Designing a minibinder against a Bacillota nucleotidyltransferase

The target is a nucleotidyltransferase from Bacillota, or possibly one domain of it: MTKKYIMFLEDILKCIDKIEEYTKGMDFEKFRNNQLVIDAVIRNLEVIGEASKYVPDEIRESYPSVPWKSMIGLRNILIHEYFGIDEEIVWEIVSSDLKKIKPVIEEIIRNS

The starting binder is: NEEELSEEEEEELESEMWLLRILFKIFKRKYRKIKAENGGDEEETEKELKELMKEMDKALADFMADLAAADRQ

A model of the two together, with the target as the first chain:
Amino acid sequence: MTKKYIMFLEDILKCIDKIEEYTKGMDFEKFRNNQLVIDAVIRNLEVIGEASKYVPDEIRESYPSVPWKSMIGLRNILIHEYFGIDEEIVWEIVSSDLKKIKPVIEEIIRNS
Amino acid sequence: NEEELSEEEEEELESEMWLLRILFKIFKRKYRKIKAENGGDEEETEKELKELMKEMDKALADFMADLAAADRQ
């Protein structure tokens, strides 16, 4: 029988892949001036957070290098009505933080 | 004092510090922007910083609650 949580891990990877595709070849200045890409990135980060809620605690505890709770809460920070969208922060997530997270998610799927 | 974190707990804390670092960067950027836009107007700066701190407190409280829930496992 297929483990249901693998679908959520695959959703996380799909979103990371989409973000990489949308931002390929960009630097920060191009990114901050492309509202369509910013919005698409933000939406995929929201899906990552939602999917993370459905990864079992067993898996989360086995891979503590992934900031599971931070990813779940990230949406509230990125689209918070008061803070607004901070394009520089979103860019740092895309250009650095997700690159560290992606291979661990791939490892989890391989070991499942 | 016998309260030490295990290696797993230390790794989890370090990785979950990610959101705190994001919050701090957002705070620094908003603070600097408020100061720059107000041109040293202390009254307006104080008003906007008060609002910033209120929203930051809410976000931090949510993070700390999530972290505390994880420790029960």

All structures and binding effects here are computed predictions, not measurements.

What does I22T/Q73Y do in trial 1? The binder's first-helix Ile22 packs on target Ile93, while its loop residue Gln73 has no steady contact.

Prediction: The pair destabilizes the complex, and no reliable pose emerges. Threonine may be too small and polar for this hydrophobic spot, though neither swap is tested alone.

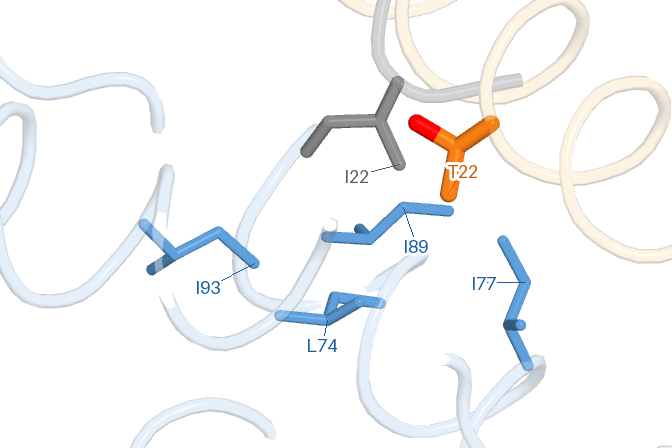
I22T near target Leu74, Ile77, Ile89 and Ile93, with the old side chain gray, the new one orange and target residues blue. Here and below, any dashes link polar atoms that lie close in one sampled model; only those that persist from model to model count as bonds in the text.

Trial 2 tries I26L/E51W. What follows from changing the binder's Ile26, against target Phe83, and its second-helix Glu51, against target Tyr82?

Prediction: The effect is negative, with the binding pose uncertain. Leucine's different branching or tryptophan's bulk might fit these aromatic neighbors poorly.

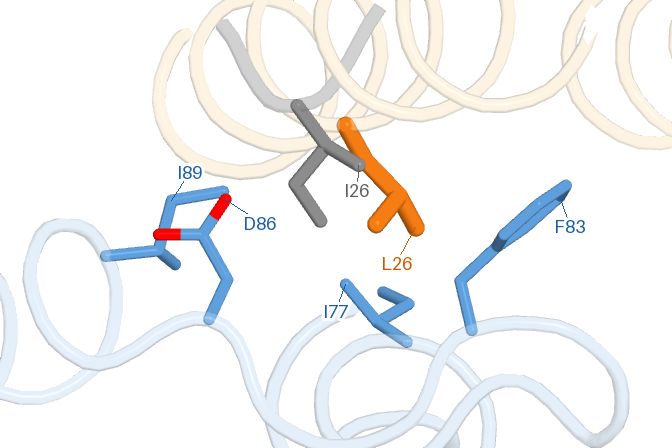
I26L near target Ile77, Phe83, Asp86 and Ile89.

How does E11R/A70L fare in trial 3? Binder Glu11 lies on target Pro64 and Ser65, and Ala70, in the binder's tail, touches target Lys69.

Prediction: Stability is about the same, so the starting design stays. Arg11 retains target Pro64 and Leu70 meets target Ile72 instead, apparently an even trade.

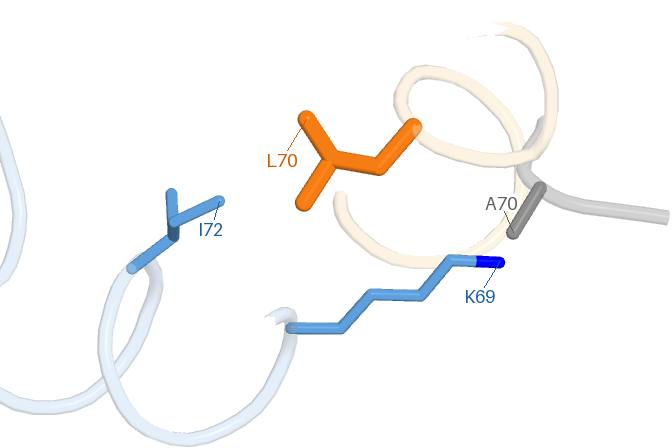
A70L near target Lys69 and Ile72, with the old binder laid onto the new pose.

Trial 4 makes E8K/E11Q/K28A/R29K in the first helix. Binder Glu8 grazes target Pro64, Glu11 touches Pro64 and Ser65, Lys28 has no steady partner, and Arg29 forms salt bridges with target Asp86 and Glu88. What happens?

Prediction: The swaps stabilize the complex, giving the best design so far. Lys29 keeps the salt bridges, Gln11 stays on target Pro64, Lys8 brushes target Glu61, and Ala28 remains free. These contacts do not clearly explain the gain.

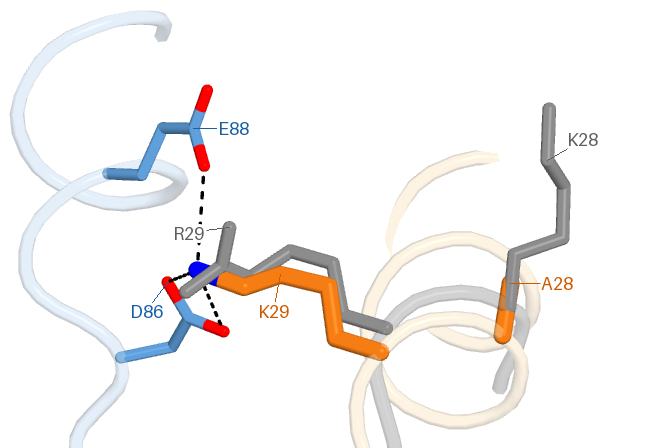
R29K and K28A with target Asp86 and Glu88.

What about E55L/L67K in trial 5? In the binder's second helix, Glu55 rests on target Tyr82 and Leu67 on target Lys69.

Prediction: The effect is negative, and the binder finds no dependable placement. Repulsion between the new lysine and target Lys69 is one possible cause.

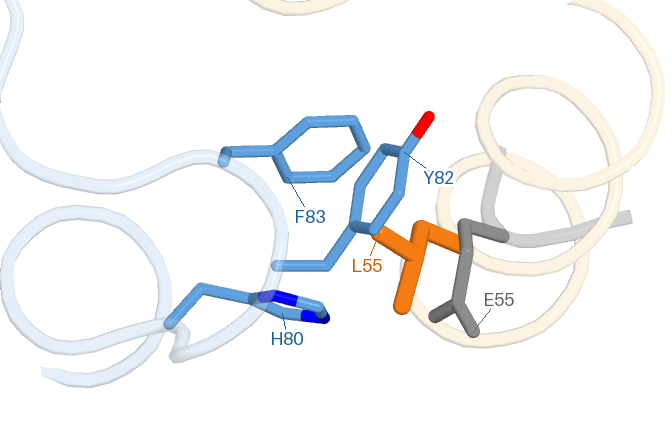
E55L near target His80, Tyr82 and Phe83, with the variant laid onto the earlier design's pose.

Trial 6 brings L60I/A70D. Binder Leu60 has no steady target contact, and Ala70 now just reaches target Arg60. How does the complex respond?

Prediction: It is stabilized, and both swaps are carried forward. Ile60 still has no partner, but Asp70 forms a salt bridge with target Lys69, a plausible source of the gain. Binder Lys30 also gains a hydrogen bond to the target's Tyr82 backbone.

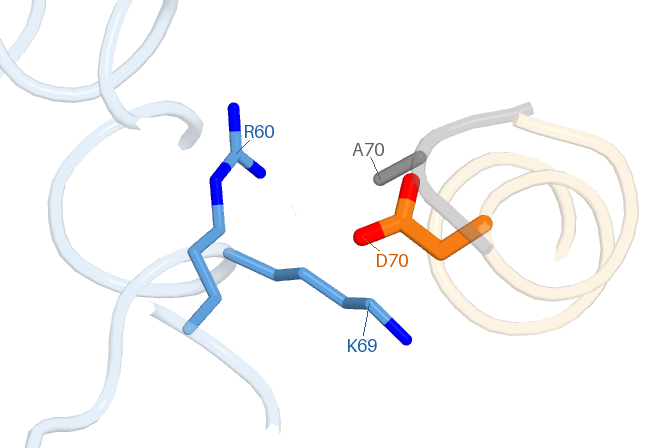
A70D near target Arg60 and Lys69, with the old binder laid onto the new pose.

What does K29D/E55I do in trial 7? Binder Lys29 pairs with target Asp86 and Glu88, while Glu55 packs on target Tyr82 and Phe83.

Prediction: The effect is roughly neutral, and neither swap is kept. Asp29 loses the salt bridges and sits near the like-charged Asp86, while Ile55 keeps the aromatic contacts. New packing of binder Leu19 on target Ile77 and binder Ile26 on target Ile85 may compensate.

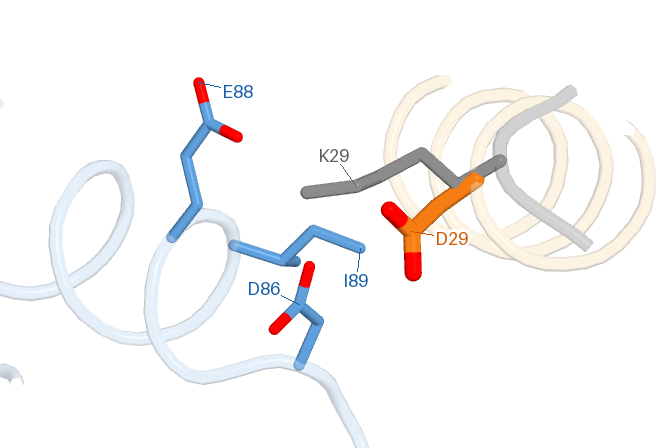
K29D near target Asp86, Glu88 and Ile89.

Trial 8 tests W18M/L67V. Binder Trp18 packs among target Pro67, Ser70, Met71, Leu74 and Ile93 and hydrogen-bonds to Asp97, while binder Leu67 contacts target Lys69. What is the result?

Prediction: The complex is strongly destabilized, with no trustworthy pose. Methionine offers neither tryptophan's broad ring nor its hydrogen-bond donor, which probably matters, though the shorter Val67 may contribute.

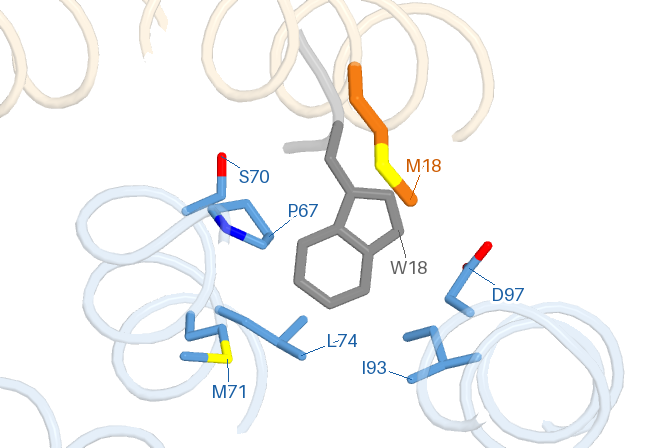
W18M among target Pro67, Ser70, Met71, Leu74, Ile93 and Asp97, with the variant laid onto the earlier design's pose.

How does E16P/L67A fare in trial 9? Binder Glu16 hydrogen-bonds to the backbone of target Trp68, Lys69 and Ser70 and to the Ser70 side chain. Binder Leu67 lies against Lys69.

Prediction: The effect is strongly negative, and the pose is unresolved. Proline cannot replace those side-chain bonds and may kink the first helix, while alanine offers less packing.

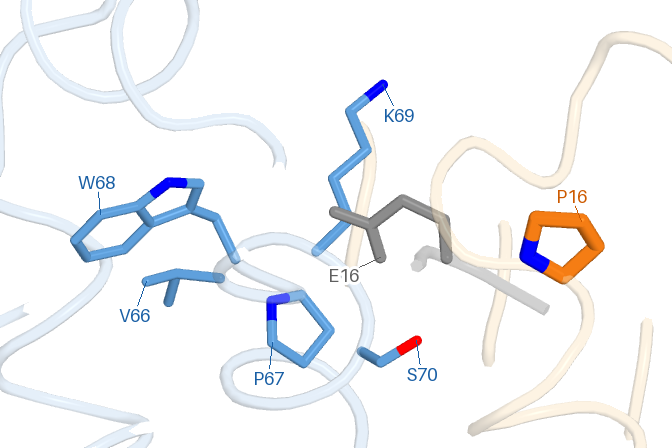
E16P beside target Val66, Pro67, Trp68, Lys69 and Ser70.

Trial 10 makes E16Q/D70Q. What happens when amides replace binder Glu16, bonded to that same target backbone, and Asp70, paired with target Lys69?

Prediction: They greatly destabilize the complex. Gln16 loses the side-chain hydrogen bonds, and Gln70 touches target Lys69 and Ile72 without a salt bridge. Negative charge seems to matter here, as exposed backbone NH groups suit a carboxylate, but the two losses cannot be separated.

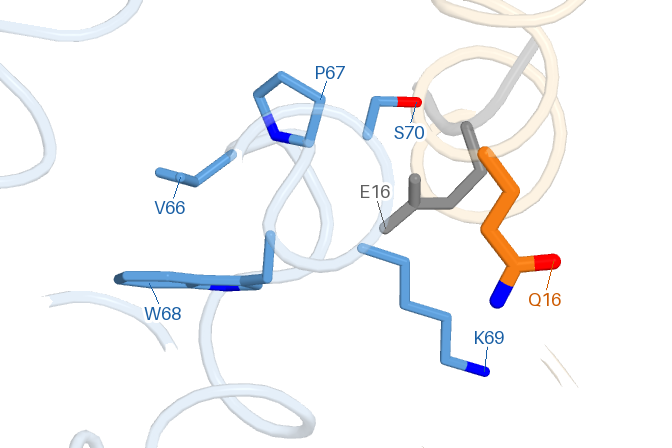
E16Q beside target Val66, Pro67, Trp68, Lys69 and Ser70.

What comes of D66S/A68M in trial 11? Late in the binder's second helix, Asp66 skims target Lys69 and Ala68 has no steady contact.

Prediction: The effect is positive, making this the best design so far. Ser66 makes a backbone hydrogen bond with target Lys69, while Met68 has no partner. The helix end may settle better, though the cause is unclear.

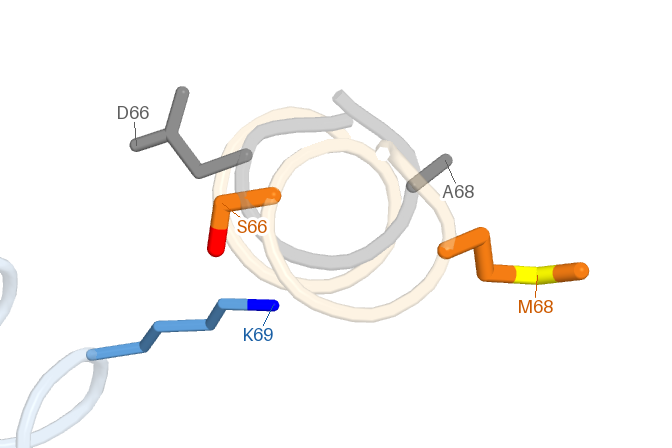
D66S and A68M with target Lys69.

Trial 12 tries A59L/F63V. Binder Ala59 meets target Phe83, and Phe63 covers target Lys69 and Ser70. How does this second-helix pair do?

Prediction: It is strongly destabilizing. The pose shifts, bringing both new residues to target Ile77 and Leu59 to target Tyr82, and binder Glu16 loses its bond to target Trp68. Extra bulk at 59 and a missing ring at 63 may tilt the binder.

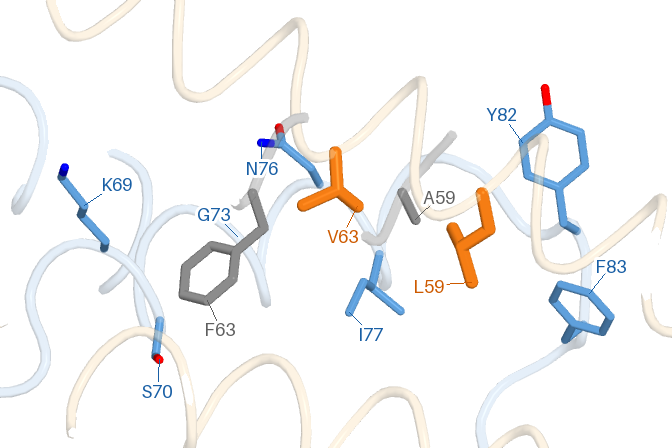
A59L and F63V near target Lys69, Ser70, Gly73, Asn76, Ile77, Tyr82 and Phe83.

What does E12L/S66D do in trial 13? Binder Glu12 has a salt bridge to target Lys69, and Ser66 a backbone hydrogen bond with it.

Prediction: The effect is negative. Leu12 gives up the bridge and only grazes target Pro64. Asp66 keeps the backbone bond, but binder Leu67 slips off Lys69, so disturbed packing nearby may be responsible.

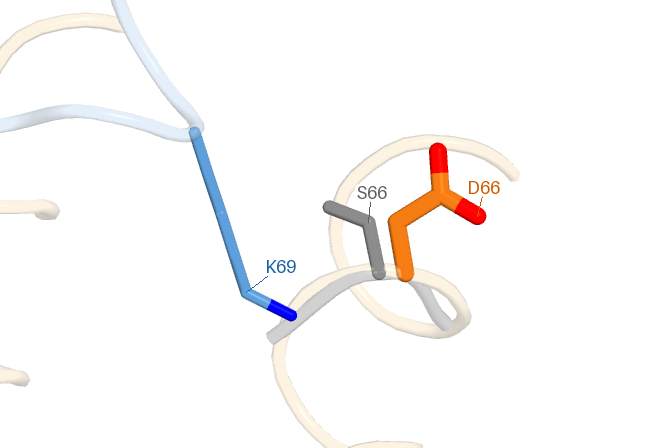
S66D beside target Lys69.

Trial 14 introduces E7K/F63H. Binder Glu7 has no steady contact, while Phe63 lies on target Lys69 and Ser70. What follows?

Prediction: The pair stabilizes the complex and is carried forward. Lys7 stays free, His63 keeps the same partners, and binder Glu55 gains a hydrogen bond to target His80. A more polar ring may suit the lysine and serine, though Lys7 could also help.

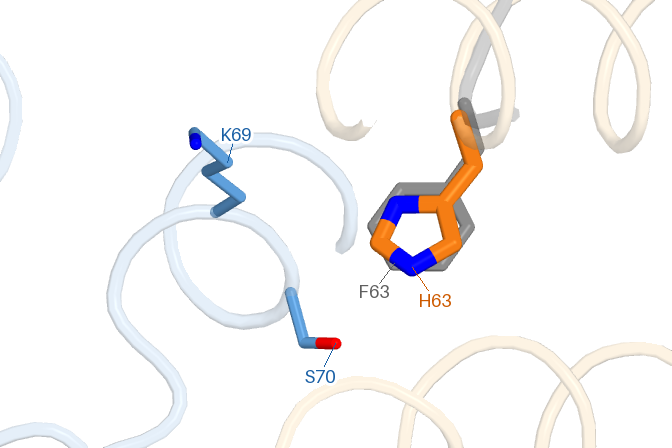
F63H against target Lys69 and Ser70.

How does E16F/I22Y/E51G/L67A fare in trial 15? Binder Glu16 bonds to target residues 68 to 70, Ile22 packs on target Leu74 and Ile93, Glu51 on target Tyr82, and Leu67 on target Lys69.

Prediction: The effect is strongly negative, leaving no credible pose. Losing the carboxylate at 16 is a likely cause, but tyrosine may also crowd its site and glycine loosen the helix.

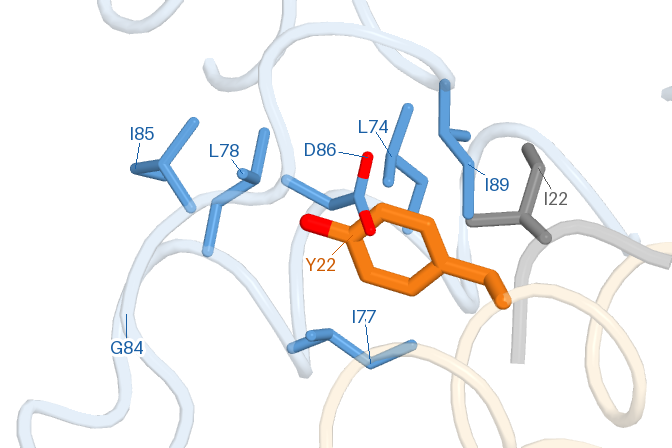
I22Y near target Leu74, Ile77, Leu78, Gly84, Ile85, Asp86 and Ile89.

Trial 16 tests E12K/F24M. Binder Glu12 pairs with target Lys69, and Phe24 has no steady contact. What is the outcome?

Prediction: Stability is essentially unchanged, and the swaps are dropped. Lys12 only brushes target Pro64, and Met24 stays free. The lost bridge seems dispensable, which points more toward S66D in trial 13.

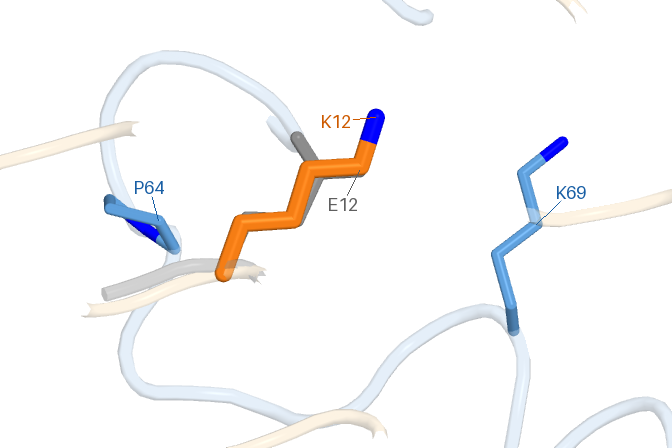
E12K near target Pro64 and Lys69.

What does W18M/G39A/I60V/D71I do in trial 17? Binder Trp18 sits among target Pro67, Met71, Leu74 and Ile93 and bonds to Asp97. The binder's Gly39, Ile60 and Asp71 have no steady target contacts.

Prediction: The complex is greatly destabilized, and its arrangement is uncertain. W18M, shared with trial 8, is the likeliest cause, although the other swaps could affect the binder's fold.

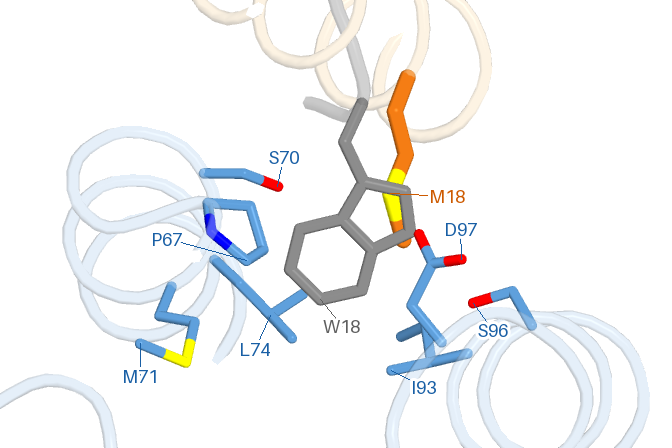
W18M among target Pro67, Ser70, Met71, Leu74, Ile93, Ser96 and Asp97.

The best design overall comes from trial 14 and carries E7K/E8K/E11Q/K28A/R29K/L60I/F63H/D66S/A68M/A70D. It is predicted to form a far more stable complex than the starting binder, with a confidently modelled interface.

Its sequence is: NEEELSKKEEQELESEMWLLRILFKIFAKKYRKIKAENGGDEEETEKELKELMKEMDKAIADHMASLMADDRQ

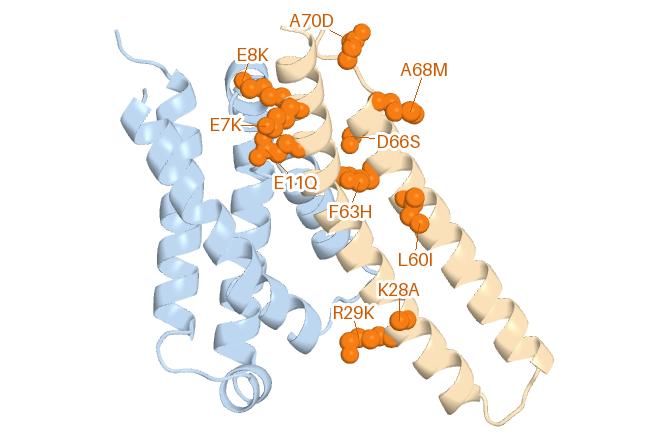
The final complex, with the target pale blue, the binder pale orange and side chains that differ from the start as orange spheres.

What does this target want from a binder? The predictions favor tryptophan at binder position 18, packed among target Pro67, Met71, Leu74 and Ile93 and bonded to Asp97, and glutamate at 16, facing the backbone of target residues 68 to 70. Binder Leu19, Ile22, Leu23 and Ile26 supply aliphatic packing, and a small residue at 59 fits against target Phe83. Around target Lys69, the favored binder residues are His63, Ser66, Leu67 and Asp70, although the last makes no steady contact in the final model. The salt bridges from binder positions 12 and 29 appear more negotiable.

The predictions argue against replacing binder Trp18, removing the charge of Glu16, resizing Ile22, shortening Leu67, or combining more bulk at 59 with loss of the ring at 63. Every trial combines swaps, so each single-position preference remains an inference.